Side-chain swaps in a minibinder against a universal stress protein

The target is a universal stress protein from Pseudomonadota.

Target sequence: MFKHLLLPTDGSSPSEVVNRKALQFAKEQQARVTAIHVVPTFHTLTYRTTMLEDTREEFVAECKAQASKFLTEVERAAQEIGVPCRSLMVTHDHPYEAINDTAAQSGCDLIVMASHGRRGLKGLLLGSETQKVLTHASVPVLVLR

Starting binder: GKITVETFEDPDTGEEVTRLTYEDDDGNTIIANIRSKPAPEDIEEADLSIAILVLYLEALEAQ

The predicted pose of the binder on its target:
């Protein structure tokens, strides 16, 4: 039986539908959930001034605010369903790497994710980040539509 | 849906990977990778994990 699910989320409608399905499955398995949102780094190689630092700070603050919002919504859904849940915000340029590293480091035994994220098209093949997770995962991956 | 099996070399690490894939009629997918030199226990664990997930997907379809 599964004991610890990793649940990547990007706040999109496909991800939110998958979040609830994953939490219901975790409840049935009596598993706990780690929700993860990956915040990208920002490379502004064309800027080397004080303005660059101010712009980076504002970008990072906004990304962290969005990550917090997405993760809070997962925690709320987990509380409603009755699933132990914690959340992680990770800064990384390669979401698939952060997801797979977190699964290994946290002892997750399943990754559950949507077929597409914020920029994916419904009904199409897997998104590029989902495909990269699948290529490198050391635990089973369940991809839900 | 059916389980398919493929073996390939990970282009980043050179590691031999055996991938089990299941896809249902709605496009929900289960993937499990077994990496180089799997023990029999690793194969049995992957098979059990996939069976549990297949039963879950079948239960969703029945709803």

Every structure and effect described here comes from computation rather than measurement.

The starting binder is our reference, the best design so far. The first design combines Asp10Lys with Gly27Ile. Binder Asp10 grazes target Thr135 and His136, and Gly27 grazes target Val143 and Arg145. The swaps are predicted to render the binder far less sticky toward the target, and neither is kept. No reliable bound arrangement emerges, so contacts cannot tell us whether the reversed charge or the lost flexibility of glycine is responsible.

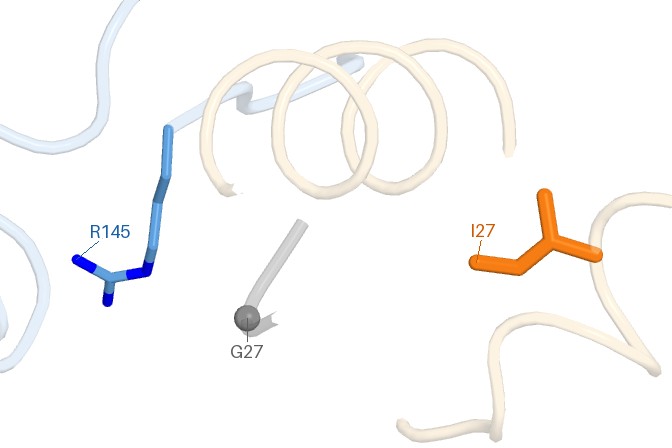
Gly27Ile near target Arg145, with the variant laid onto the reference pose, the old side chain gray, the new one orange and target residues blue. Dashes in these pictures mark polar contacts in a single prediction; a bond that most other predictions lack is treated as absent in the text.

Next come Gly27Tyr and Asn28Tyr. While binder Gly27 makes only light contact, Asn28 rests against target Leu144 and hydrogen bonds to the Arg145 backbone. Bottom line on this pair: much poorer predicted binding, so the reference stands. The binder cannot be placed with confidence. Two aromatic rings may crowd the start of its third strand.

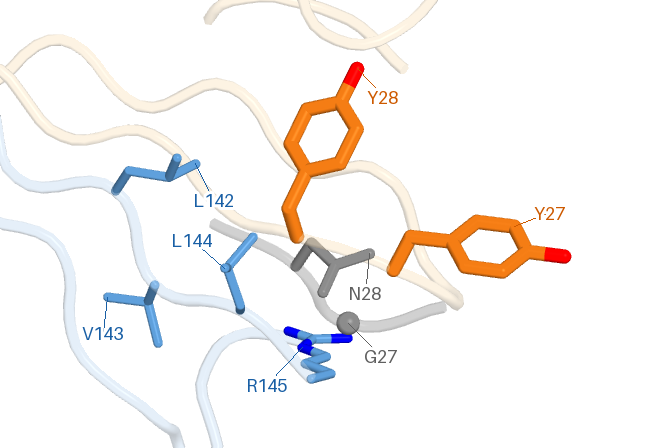
Gly27Tyr and Asn28Tyr beside target Leu142, Val143, Leu144 and Arg145.

Now consider Arg19Gln with Asn28Trp. Both original binder residues hydrogen bond to the target backbone, Arg19 at Leu134 and Asn28 at Arg145. In this variant, the binder's modelled hold on the target is far weaker, and the swaps are dropped. Its placement is uncertain. Glutamine may fall short of arginine's reach, and tryptophan may not fit where asparagine does.

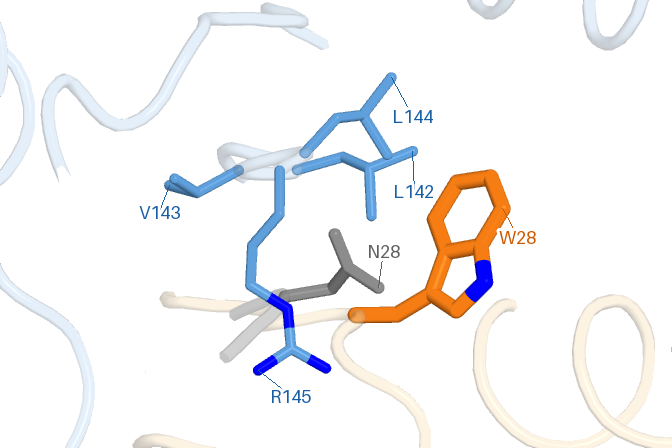
Asn28Trp with target residues Leu142 through Arg145.

Another design pairs Arg35Ser with Leu53Gln. Binder Arg35 hydrogen bonds to the backbone of target Thr135, while Leu53, on the binder's helix, nestles against target Phe2, Phe25 and Leu110. These swaps leave the binder far less sticky in the prediction, and the reference stays. There is no dependable pose. Serine may be too short for the bond, and polar glutamine probably suits that oily patch poorly.

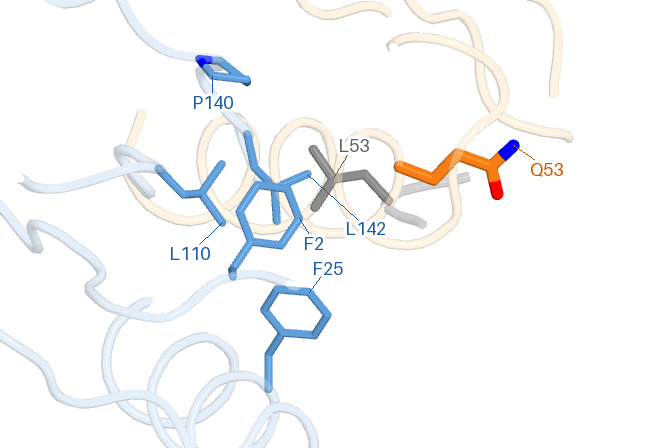
Leu53Gln, laid onto the reference pose, among target Phe2, Phe25, Leu110, Pro140 and Leu142.

Take Asp12Leu together with Asn28Tyr. Asp12, in a binder loop, brushes target His136, and Asn28 meets target Leu144 and Arg145. The bottom line is much poorer computed binding, and both are discarded. No trustworthy complex results. Every design with an aromatic residue at position 28 has fared badly, which suggests a preference for the small amide, although each carries a second swap.

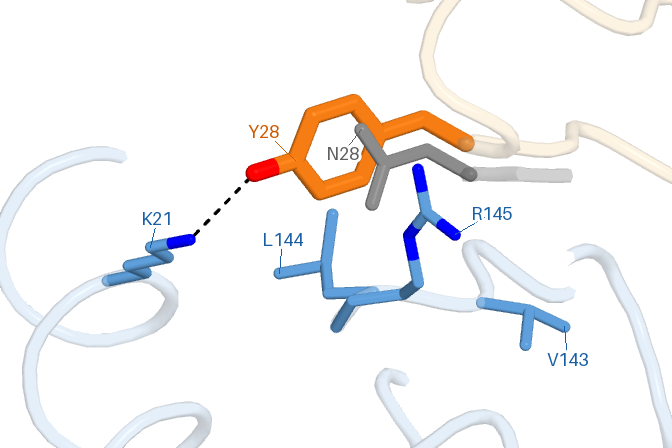
Asn28Tyr with target Lys21, Val143, Leu144 and Arg145.

Thr29Leu and Ile31Val both lie in the binder's third strand. Thr29 and Ile31 pair backbone to backbone with target Val143 and Val141, respectively, and Ile31 also leans on target Leu134. In this variant, the predicted hold is stronger, and it becomes the reference. Both backbone bonds persist, Val31 still reaches Leu134, and Leu29 adds side-chain contact with Val143. That extra nonpolar contact is a plausible source of the gain, but neither swap is tested alone.

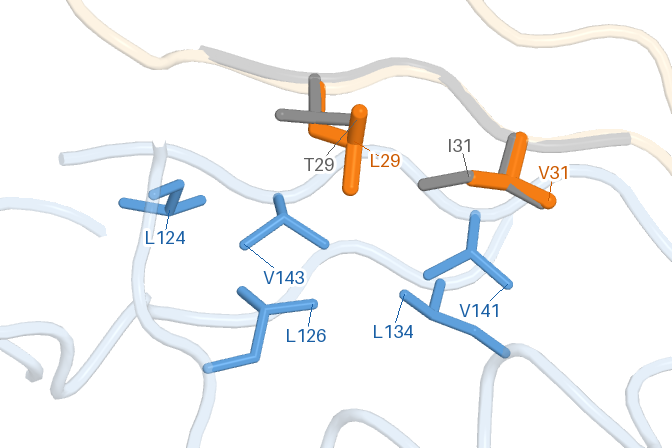
Thr29Leu and Ile31Val with target Leu124, Leu126, Leu134, Val141 and Val143.

On the binder's helix, Ala59Tyr and Ala62Leu replace residues with no lasting target contact. The swaps render the binder less sticky in the model and are not kept. Neither new side chain engages the target steadily, and binder Asp26 loses its backbone hydrogen bond to target Arg145. The cost may be indirect, since the local contacts do not explain it.

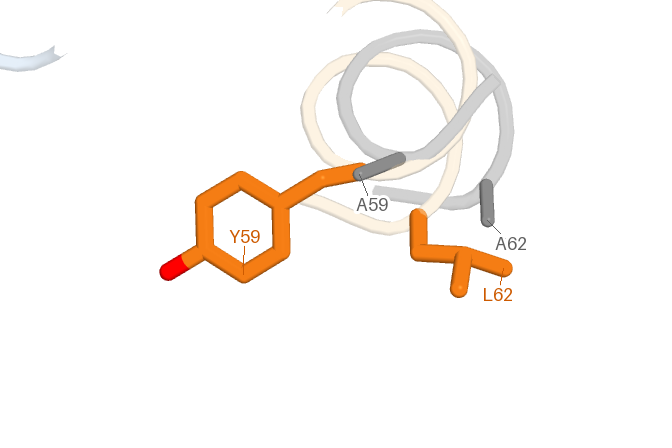
Ala59Tyr and Ala62Leu, with no target residue close enough to draw.

The next design carries Tyr56Met and Leu57Arg. In the reference, binder Tyr56 lies against target Phe25 and Leu142 and hydrogen bonds to the Lys21 backbone, while binder Leu57 also touches Leu142. Bottom line on these swaps: far poorer predicted binding, leaving the reference in place. No convincing pose is found. Methionine lacks tyrosine's ring and hydroxyl, and arginine brings charge to a nonpolar surface, so either could be costly.

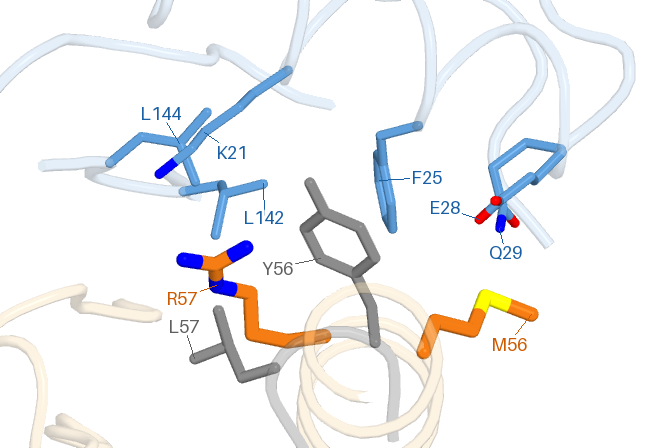
Tyr56Met and Leu57Arg near target Lys21, Phe25, Leu142 and Leu144.

Tyr56Met now appears with Ala59Tyr, changing the binder's ring against target Phe25 and Leu142 and an alanine with no steady partner. In this variant, the expected hold is far weaker, and we keep neither swap. The bound position is unresolved. With Leu57 intact, suspicion falls on losing Tyr56, though Ala59Tyr has also appeared in a weaker design.

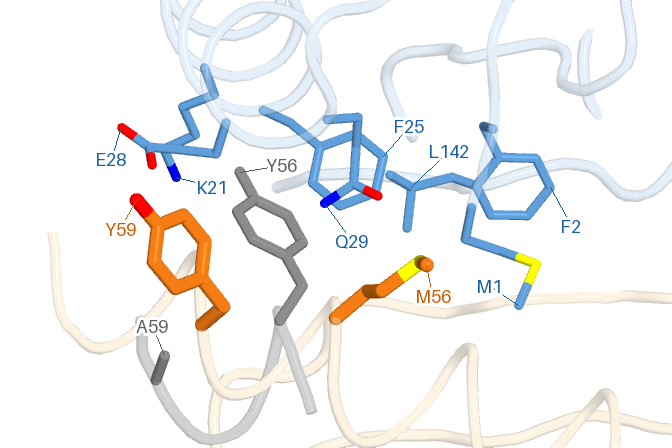
Tyr56Met and Ala59Tyr near target Phe2, Lys21, Phe25, Glu28, Gln29 and Leu142.

Leu53Ala and Leu57Tyr shrink one helix residue and enlarge another. Binder Leu53 contacts target Phe2, Phe25 and Leu110, and Leu57 contacts target Leu142. Together they are predicted to make the binder far less sticky, so the reference stands. Without a reliable pose, we can only infer that alanine leaves a hollow or that tyrosine crowds its neighbours.

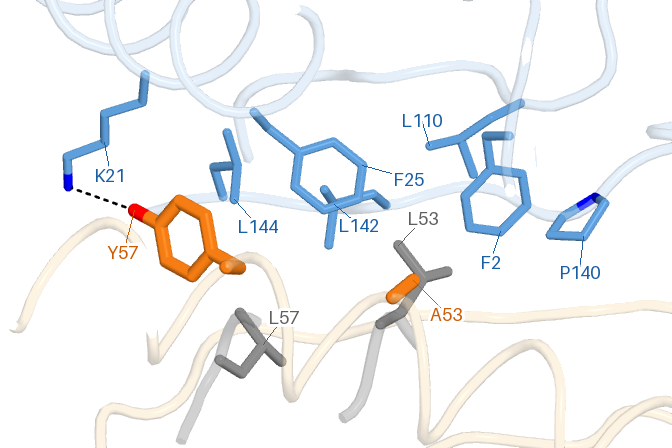
Leu53Ala and Leu57Tyr with target residues including Phe2, Phe25, Leu110 and Leu142.

Ile34Val, in the binder's third strand, comes with Ser36Gly in the following loop. Neither original residue touches the target consistently. Bottom line on the pair: improved predicted binding, and this design becomes the reference. Val34 and Gly36 make no steady contact either, but binder Asp12 now presses against target His136 and hydrogen bonds to it. A smaller strand residue and a more flexible loop might let the binder settle differently, though the contacts do not show how.

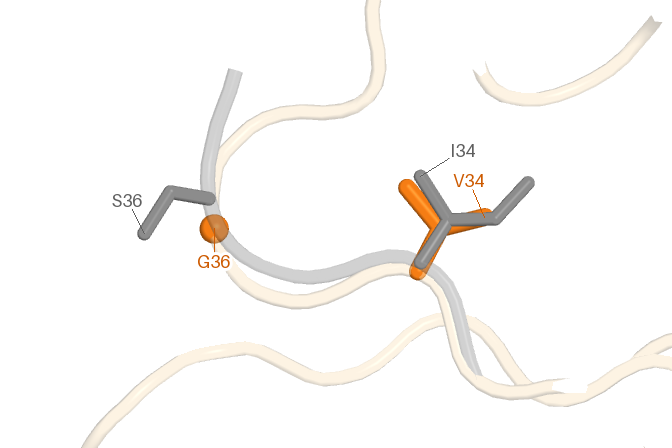
Ile34Val and Ser36Gly, with no target residue near enough to show.

Next are Asp10Ser and Ala59Tyr. Binder Asp10 skims target Thr135 and His136, while Ala59 has no regular partner. In this variant, the computed hold is far weaker, and both swaps are set aside. Ser10 makes no stable contact, Tyr59 just reaches target Glu28, and binder Leu60 loses contact with target Lys21. All designs containing Tyr59 have lost ground, as have both that replace Asp10, so either swap may contribute.

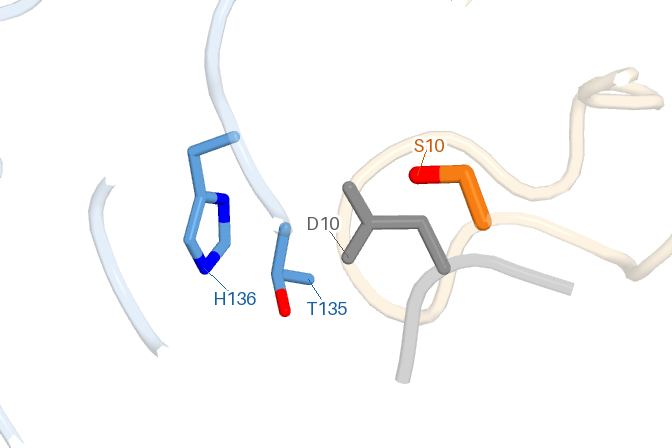
Asp10Ser with target Thr135 and His136.

Consider Leu29Glu with Glu58Ala. Binder Leu29 meets target Val143 through both backbone and side chain, whereas Glu58, on the helix, has no persistent target contact. The swaps render the binder far less sticky in the prediction and are dropped. Glu29 keeps the backbone bond but loses the side-chain contact, and Ala58 gains no partner. This fits a preference for nonpolar leucine over threonine or glutamate beside Val143, although an effect from position 58 cannot be excluded.

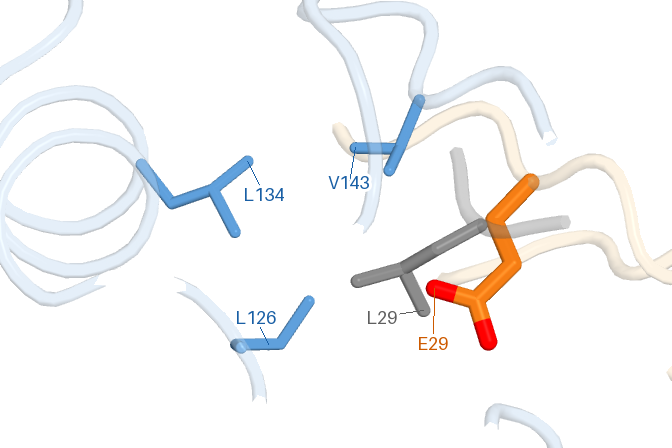
Leu29Glu near target Leu126, Leu134 and Val143.

Val31Leu is paired with Tyr56Ile. Binder Val31 touches target Leu134 and bonds to the Val141 backbone, while Tyr56 engages target Lys21, Phe25 and Leu142. The bottom line is much poorer modelled binding, so the reference is retained. Leu31 preserves its position's contacts. Ile56 touches target Phe2, Phe25 and Gln29 but gives up Leu142 and the Lys21 bond. Elsewhere, binder Phe8, Leu29 and Leu60 gain contact with target Thr135, Leu126 and Phe25, respectively, while binder Ser49 leaves target Phe2 and Leu60 leaves Lys21. The new contacts probably cannot make up for tyrosine's ring and hydrogen bond.

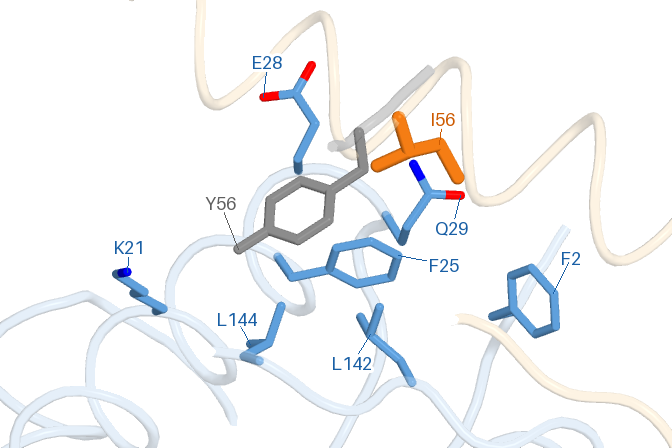
Tyr56Ile among target Phe2, Lys21, Phe25, Gln29 and Leu142.

Leu53Lys and Leu60Arg put positive charges on the helix. Binder Leu53 sits against target Phe2, Phe25 and Leu110, and Leu60 against target Lys21. In this variant, the predicted hold is far weaker, and neither swap is kept. The binder shifts, and neither new residue finds a steady partner. Binder Ser49 and Ile52 leave Phe2, and Tyr56 loses its bond to Lys21. Burying lysine in an oily patch is probably costly, and Lys21 may repel the arginine.

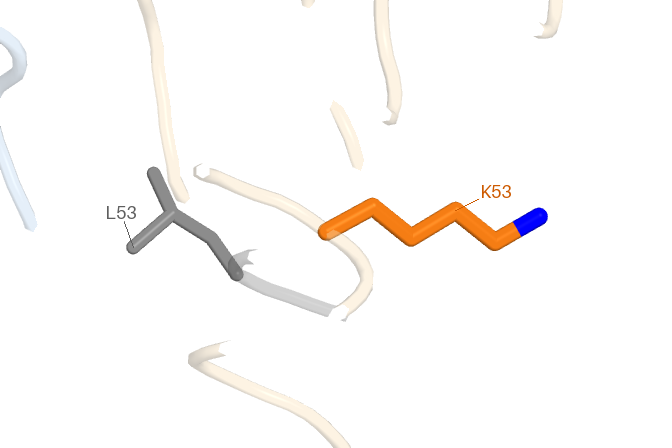
Leu53Lys, with the old binder laid onto the new pose and no target residue close enough to draw.

Now take Ala32Val and Ile52Trp. Binder Ala32 rests on target Pro140, and Ile52 on target Phe2. These swaps are expected to leave the binder less sticky, so the reference stands. Val32 keeps Pro140, and Trp52 touches target Met1, Phe2 and Gln29, also hydrogen bonding to Gln29. However, binder Ser49 loses Phe2. The added bulk may disturb the existing fit by more than the new contacts repay.

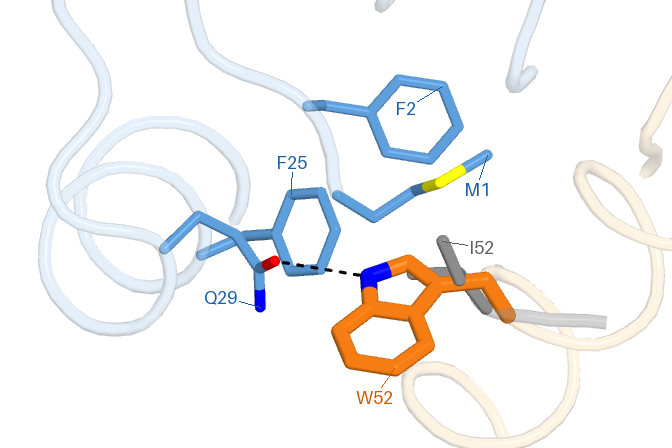
Ile52Trp with target Met1, Phe2, Phe25 and Gln29.

The best design overall carries Thr29Leu, Ile31Val, Ile34Val and Ser36Gly. It is predicted to bind far better than the starting binder, and its interface is modelled with confidence.

Final binder: GKITVETFEDPDTGEEVTRLTYEDDDGNLIVANVRGKPAPEDIEEADLSIAILVLYLEALEAQ

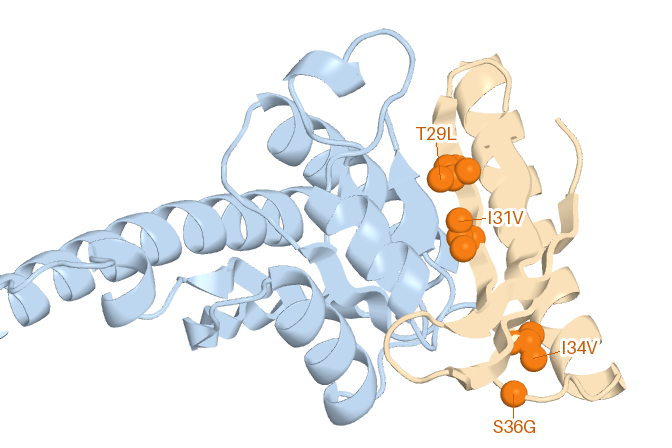
The whole final complex, with the target pale blue, the binder pale orange and side chains that differ from the start as orange spheres.

The predictions favor a binder that pairs a strand with the target's Val141 to Val143 segment. Binder positions 29 and 31 supply the backbone bonds, with nonpolar leucine and valine covering target Val143 and Leu134, and a small Ala32 meeting target Pro140. Around them, polar binder residues Arg19, Asn28, Asn33 and Arg35 hydrogen bond to the target backbone, while Asp12 and Asp26 bond to target His136 and Arg145.

On the binder's helix, the predictions favor Ile52, Leu53 and Leu57 against the nonpolar patch formed by target Phe2, Phe25, Leu110 and Leu142, with Ser49 and Leu60 at either end. Tyr56 offers both an aromatic surface and a hydrogen bond. Smaller residues at positions 34 and 36 appear to help indirectly.

The predictions argue against charged or polar replacements for the interface leucines, aromatic residues at position 28, replacing Tyr56 or Asp10, and extra bulk at positions 52 and 59. Because the swaps all come in pairs, each of these preferences remains an inference about the individual position.